Mutating a minibinder against the outer membrane protein assembly factor BamE

Target, BamE from Zoogloea sp.: MRRLFSLFAATLTVAGLAACDAVTLNELKPGISTGYEVRDKLGKPGIEWRNDDGSVTWEYTRQPEGTECFMVTVGPDNVLKSIENVLTPQNFARVQAGWTKDQVRRLLGKPRSVQVFAMKKEEVWDWRLPPEVSAEVFFNIHFGENGQVSTTSRTVQPQR

Starting minibinder, 93 residues: SEEQEEAMRMFREFVEEEFKEIFPDLDTETEFDDEEEDAFLRNEMKYLVMKFKSKNNNPFFSPEDEEELFQDFKKLYRRVRKAKKEEDERRRR

In silico complex, binder last:
């Protein structure tokens, strides 16, 4: 009896921590699901942002291996308002020179990687995007010495 | 191929231009042994490759091409570092 309970509890724990995949996300219904259900199905968010209207936004990234980052917004009434993939051309176009790392993280979520380049005195964040044909695609943001965005770029790397 | 050789030539020219921007603030006080220098320069070259590819239709470099480009990059770095040290010594006079 104790071994069956242990196996059952371990199995239930793994299922309760299931990754943020398409099936799990489809079970969450805006306007119906609660913030408790979001946390139960998706687990602990990478970061929580408190919005001016009393809602909260939670970061659930698929980076570094995936190509999406989901921002999940829950209203002050604890009801799910939206689930959005933020890695979109519309959002990339919003990034401006002078933005801070917090502004970038709030917009795009946790990057795939952070690389520091000493000679150029830059820190570069990148996000993996959906591949084009057979090439890997990354969106890059370059931060200068002041910790602010200097420029953005896009890398397309053929798979070989 | 001619396309591959052209891309490599363009990368070398790109690196030379980037060193013009780097030169005024190039660190010449950190001393590396050969393994440390290689590790440092391979990391720094990642930035240059990334920037070059984003501007130049993402050419493919084979591992052999990348190694050749790396050796050229290392030689250029050593020349530029030496020139910077000599310039800094003249200014102290």

The site consists of target strands, including Q115 to F117, K121 to V124, N140, H142 and S153 to P158, together with a loop formed by A118, M119 and K120. In the starting binder, helix 2 meets it through F40, N43, E44, Y47 and M50. Nonpolar side chains from helices 1 and 3 gather around target M119, while binder E18 and E21 form salt bridges with target K120.

All structures here are predicted, and every binding outcome is computed from their interfaces rather than measured. Each variant is compared with the parent, the best design up to that point.

1. M to I at position 50 is predicted to be neutral. On helix 2, methionine rests against target V124 and H142, whereas the shorter isoleucine only grazes N140, H142, S153 and T155. New packing elsewhere, such as binder K46 on target F117, may compensate. The starting design remains the parent.

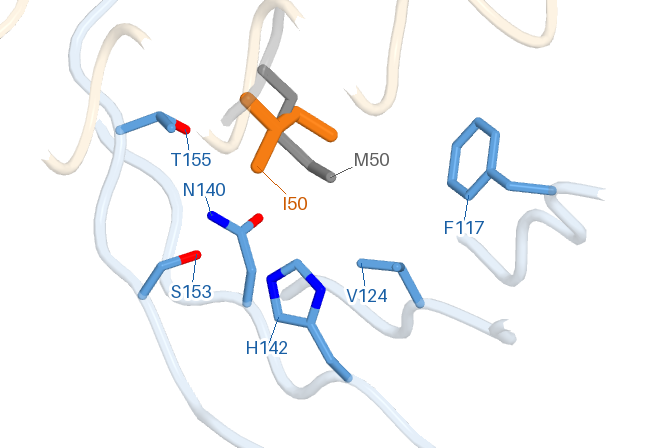
M to I at position 50, with the old side chain gray, the new one orange, and target residues including V124, N140 and H142 blue. Only one of the repeated predictions is pictured each time, with dashes for its possible hydrogen bonds; only those that persist from model to model count as bonds in the text.

2. With E to R at position 6 and L to F at position 48, predicted binding is stronger. Position 6, on helix 1, has no lasting target contact either way. On helix 2, F48 reaches target K120, which leucine does not, and binder F40 picks up M119. The larger ring plausibly extends the packing, though neither mutation is tested alone. Both carry forward.

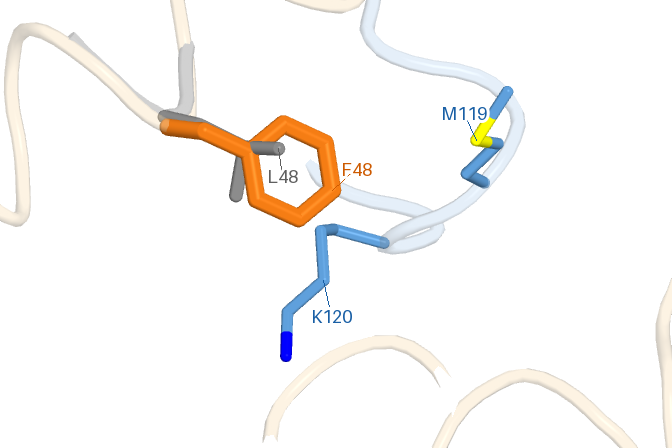
L to F at position 48, beside target M119 and K120.

3. N to H at position 43 raises predicted affinity. Like asparagine, this helix 2 histidine hydrogen bonds to the backbone of target V116, but it also lies against F117. A compact polar ring can do both jobs, which probably explains the gain. H43 joins the parent.

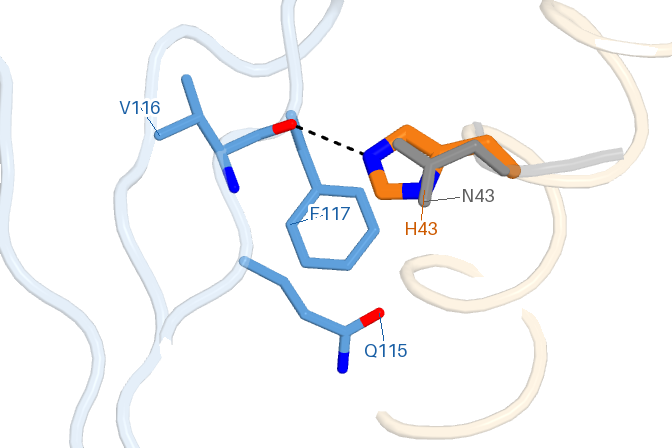
N to H at position 43, with target Q115, V116 and F117.

4. E to K at position 21, together with M to I at position 50, is predicted to be beneficial. Position 21, on helix 1, gives up its salt bridge with target K120, and I50 again makes only glancing contact. However, binder K51 leaves the like-charged K120 and meets target H142, while binder K53 and N58 gain hydrogen bonds to the backbone of target V156 and R154, respectively. These adjustments may outweigh the losses. I50 alone is neutral in an earlier parent, which leaves each mutation's share here uncertain. Both are kept.

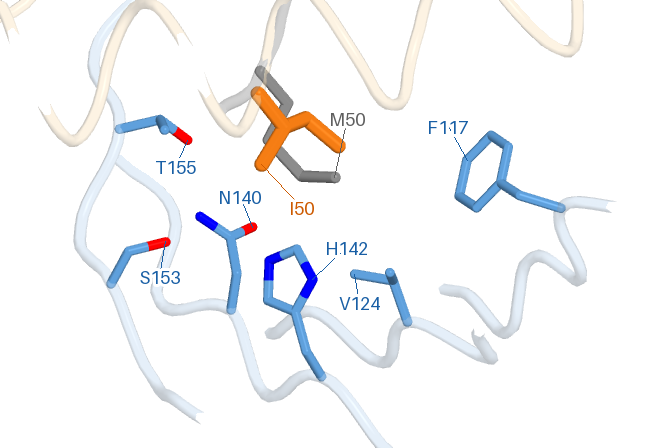
M to I at position 50, near target N140, H142, S153 and T155.

5. Y to I at position 47 makes predicted binding far weaker. The helix 2 tyrosine sits against target F117, K120, E122 and H142 and hydrogen bonds to E122. Isoleucine has neither ring nor hydroxyl, and the binder settles in a different placement, with I47 just brushing target R3. This suggests that tyrosine helps position the helix.

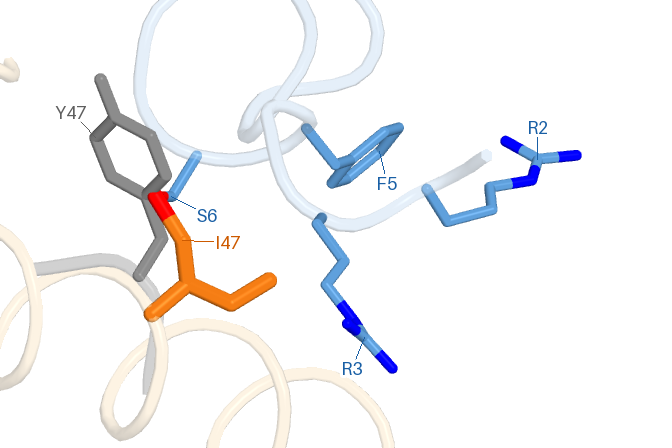
Y to I at position 47, with the parent overlaid on the variant's pose, near target R2, R3, F5 and S6.

6. On changing H to W at position 43, predicted affinity falls. Tryptophan keeps the contacts with target V116 and F117 and adds Q115, but binder Y47 loses target H142 and binder K53 loses its bond to V156. The extra bulk seems to disturb the fit further along helix 2.

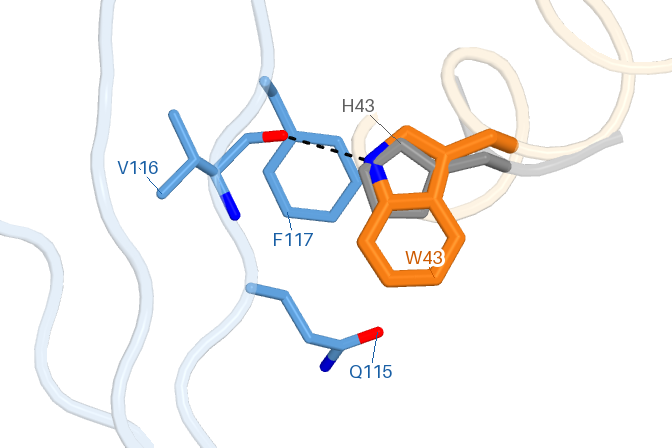
H to W at position 43, beside target Q115, V116 and F117.

7. The variant with H to N at position 43 and Y to M at position 47 is expected to be a much weaker binder. Asparagine gives up the packing against target F117. Methionine covers much the same surface as tyrosine but loses the hydrogen bond to target E122. Both losses may contribute, despite a new salt bridge from binder K51 to E122.

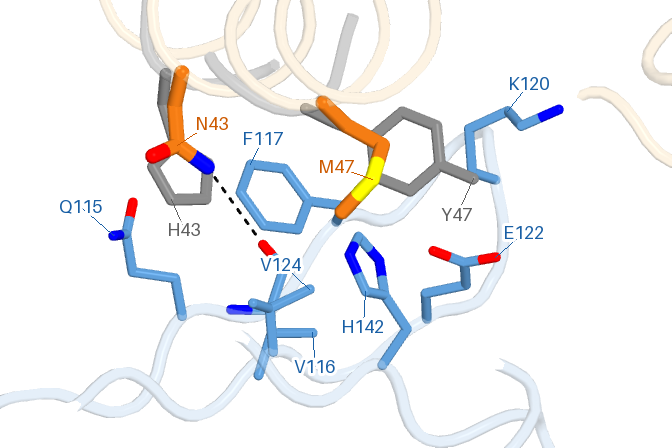
H to N at position 43 and Y to M at position 47, with target V116, F117, E122 and H142.

8. E to Y at position 44 is predicted to be strongly deleterious. In the parent, this helix 2 glutamate nestles against target F117, A118 and M119 and hydrogen bonds to the backbone of the latter two. A carboxylate suits backbone NH groups, and a bulky phenol probably cannot substitute. The variant cannot be placed reliably on the target, so its contacts are unknown.

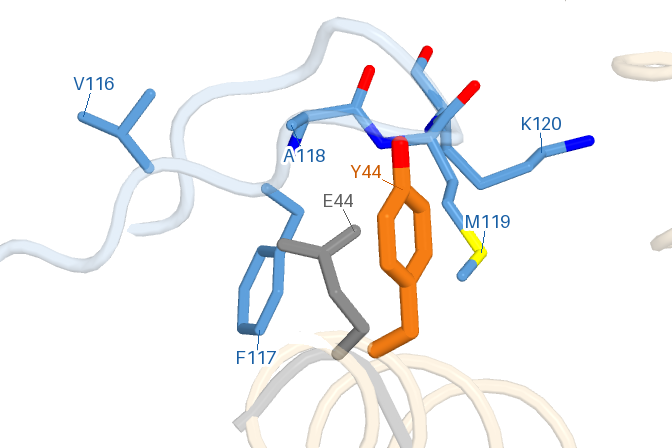
E to Y at position 44, overlaid on the parent's pose, with target V116 to K120.

9. Pairing E to V at position 44 with I to L at position 50 sharply lowers predicted affinity. No dependable arrangement of the complex emerges. Valine's side chain cannot hydrogen bond to the target loop, a likely cause, although this pair does not separate the mutations.

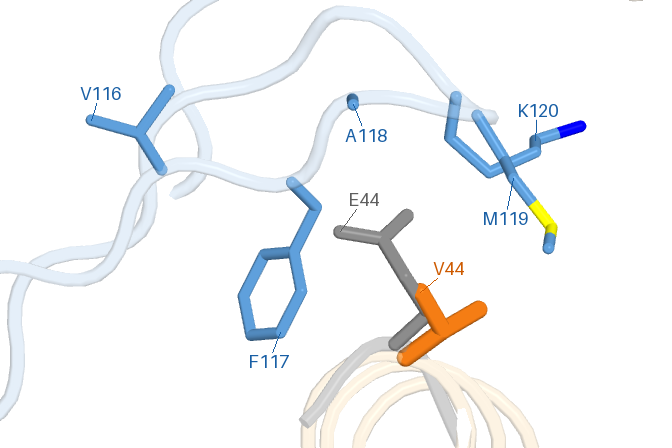
E to V at position 44, set on the parent's pose, beside target V116 to K120.

10. With H to K at position 43 and Y to N at position 47, predicted binding is far weaker. Both parent rings lie against target F117, and a flexible lysine and a short asparagine presumably replace them poorly. The modelled placement is too uncertain to confirm this.

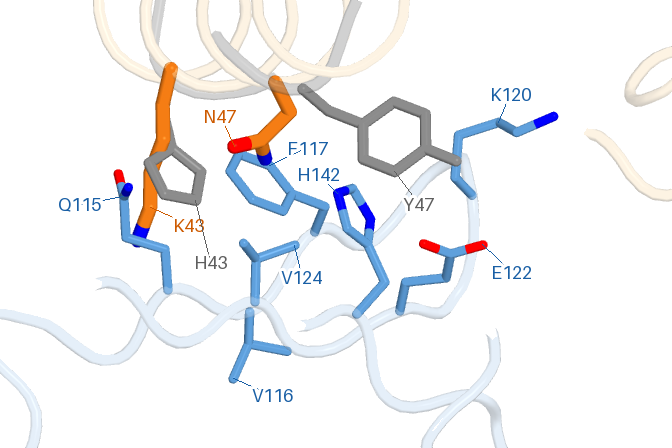
H to K at position 43 and Y to N at position 47, on the parent's pose, with target V116, F117 and E122.

11. E to W at position 44 plus S to L at position 54 gives a steep fall in predicted affinity. The parent's S54, on helix 2, only skims target S153 and T155, whereas E44 bonds to the loop backbone. Losing glutamate is the likelier cause, but there is no trustworthy complex to inspect.

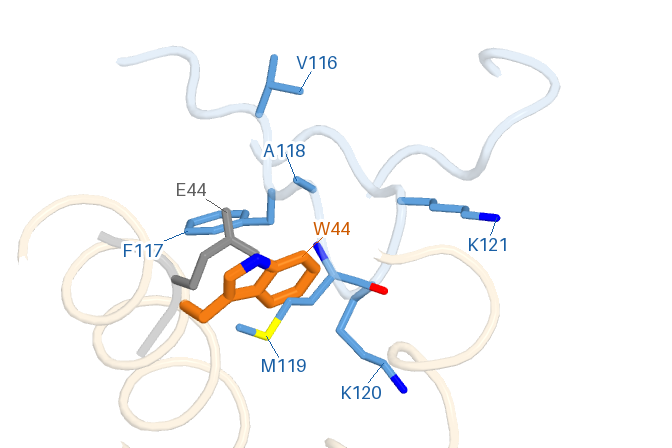
E to W at position 44, overlaid on the parent's pose, with target V116 to K121.

12. H to I at position 43 and Y to W at position 47 are together predicted to be highly deleterious. Isoleucine's side chain cannot bond to target V116, and tryptophan lacks tyrosine's hydroxyl for target E122. Either could matter, and the binder's placement is unresolved.

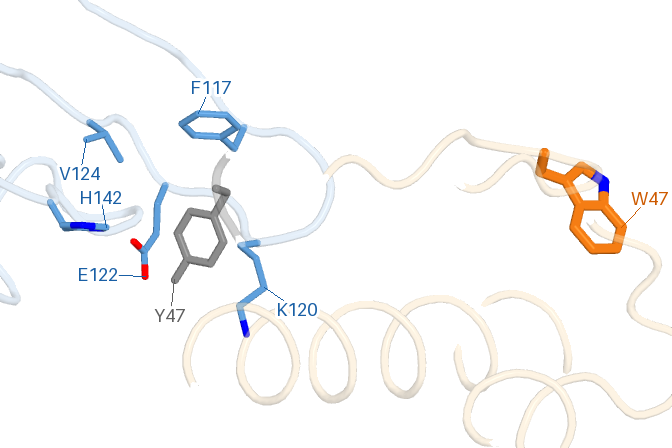
Y to W at position 47, on the parent's pose, among target F117, K120, E122, V124 and H142.

13. H to F at position 43 is expected to yield a far weaker binder. No reliable complex is modelled. Phenylalanine retains a ring but lacks the nitrogens for bonding to target V116, suggesting that aromatic packing alone is insufficient here.

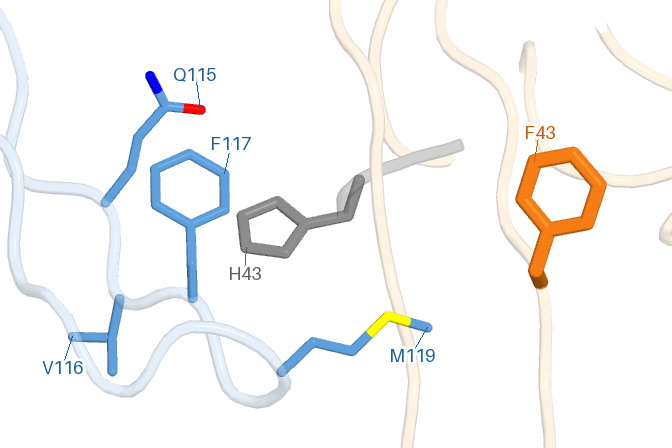
H to F at position 43, on the parent's pose, near target Q115, V116, F117 and M119.

14. F to L at position 48 with K to R at position 53 leaves predicted binding about the same. Leucine lets go of target M119 and K120. Further along helix 2, arginine exchanges the backbone bond to target V156 for packing against T155. Either the lost contacts matter little or the new ones offset them. The parent is retained.

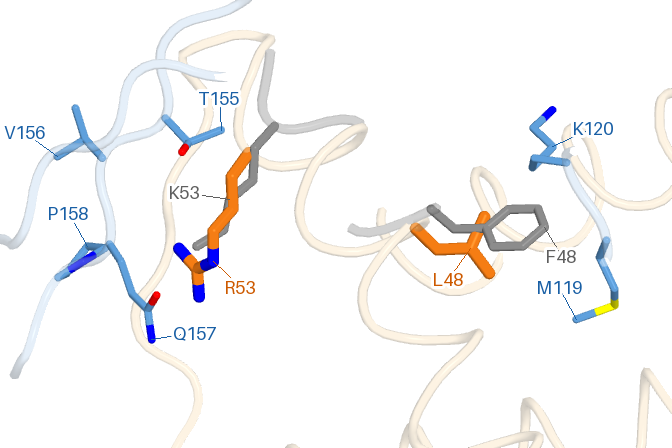
F to L at position 48 and K to R at position 53, with target M119, K120 and T155 to P158.

15. After F to Y at position 19, predicted binding is weaker. Either ring on helix 1 contacts target M119, but binder F48 loses M119, and binder K53 and N58 lose their bonds to target V156 and R154. The added hydroxyl may fit poorly in the nonpolar cluster around the methionine.

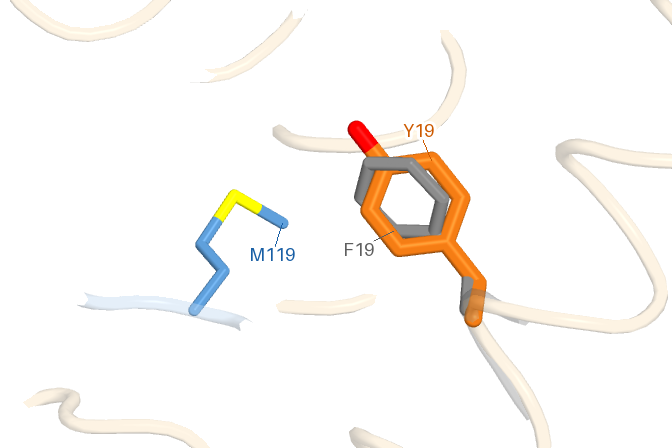
F to Y at position 19, beside target M119.

16. Combining H to I at position 43 with K to Y at position 53 greatly reduces predicted affinity. The replaced residues hydrogen bond to the target backbone at V116 and V156. With both changed and no credible placement for the variant, their effects cannot be separated.

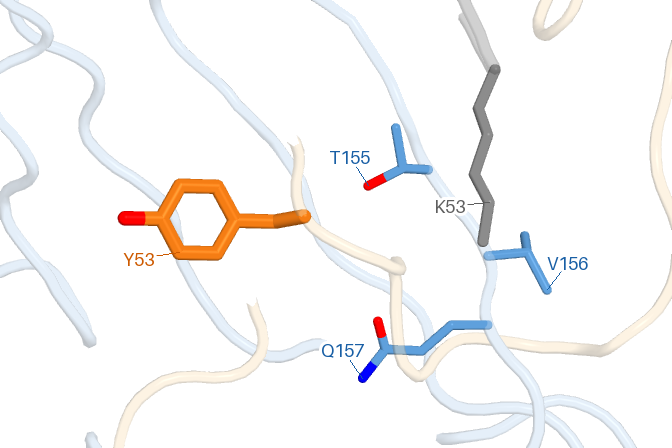
K to Y at position 53, overlaid on the parent's pose, with target T155, V156 and Q157.

17. K to L at position 53 is predicted to be neutral. Leucine loses the bond to target V156 but leans against T155 and Q157, so packing apparently can stand in for that bond. The mutation is not carried forward.

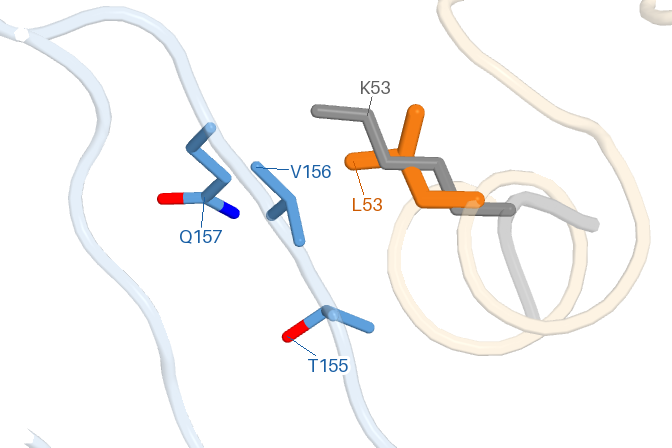
K to L at position 53, beside target T155, V156 and Q157.

18. I to L at position 50 leaves predicted affinity essentially unchanged. Leucine settles against target T155, while binder K51 and K53 lose their contacts with H142 and V156. This tolerance points to the valine at position 44 as the problem in variant 9. The parent stays.

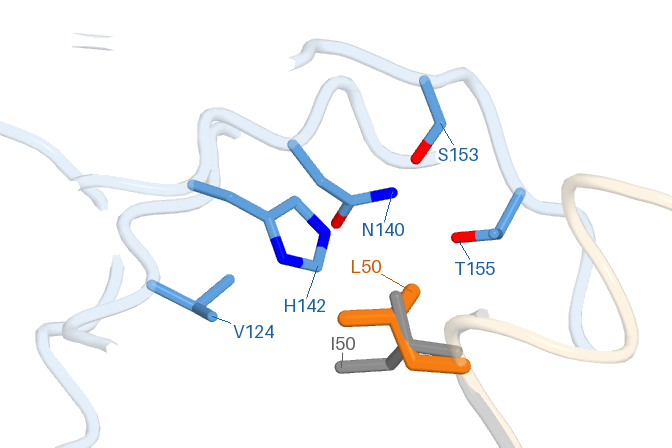
I to L at position 50, with target V124, N140, H142, S153 and T155.

The best design is variant 4, which carries R6, K21, H43, F48 and I50. Its interface is modelled with confidence, and its predicted binding is far stronger than that of the start.

Final sequence: SEEQERAMRMFREFVEEEFKKIFPDLDTETEFDDEEEDAFLRHEMKYFVIKFKSKNNNPFFSPEDEEELFQDFKKLYRRVRKAKKEEDERRRR

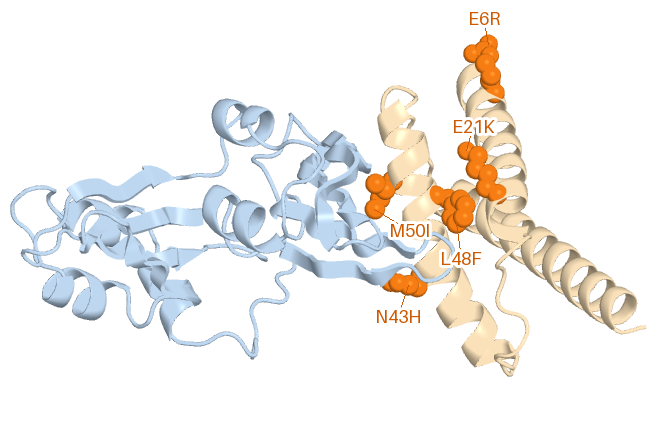
The whole final complex, with the target pale blue, the binder pale orange and side chains that differ from the start as orange spheres.

The predictions favor a binder whose helix 2 combines hydrogen bonds with close packing along target V116 to E122. At binder position 43 they prefer histidine, which bonds to the V116 backbone and touches F117 without tryptophan's bulk. At position 44 they prefer glutamate, facing the backbone of A118 and M119. At position 47 they prefer tyrosine, with its ring against F117 and a hydrogen bond to E122.

Around target M119, the favored design keeps a largely nonpolar cluster of binder F19, I22, F40, F48 and Y77, with E18 pairing with target K120 nearby. Binder positions 50 and 53 appear more permissive: methionine, isoleucine or leucine serves at 50, and either a hydrogen bond or packing at 53. The predictions argue against adding a hydroxyl at 19, placing a purely nonpolar or oversized side chain at 43, putting aromatic or aliphatic residues at 44, and giving up the tyrosine at 47.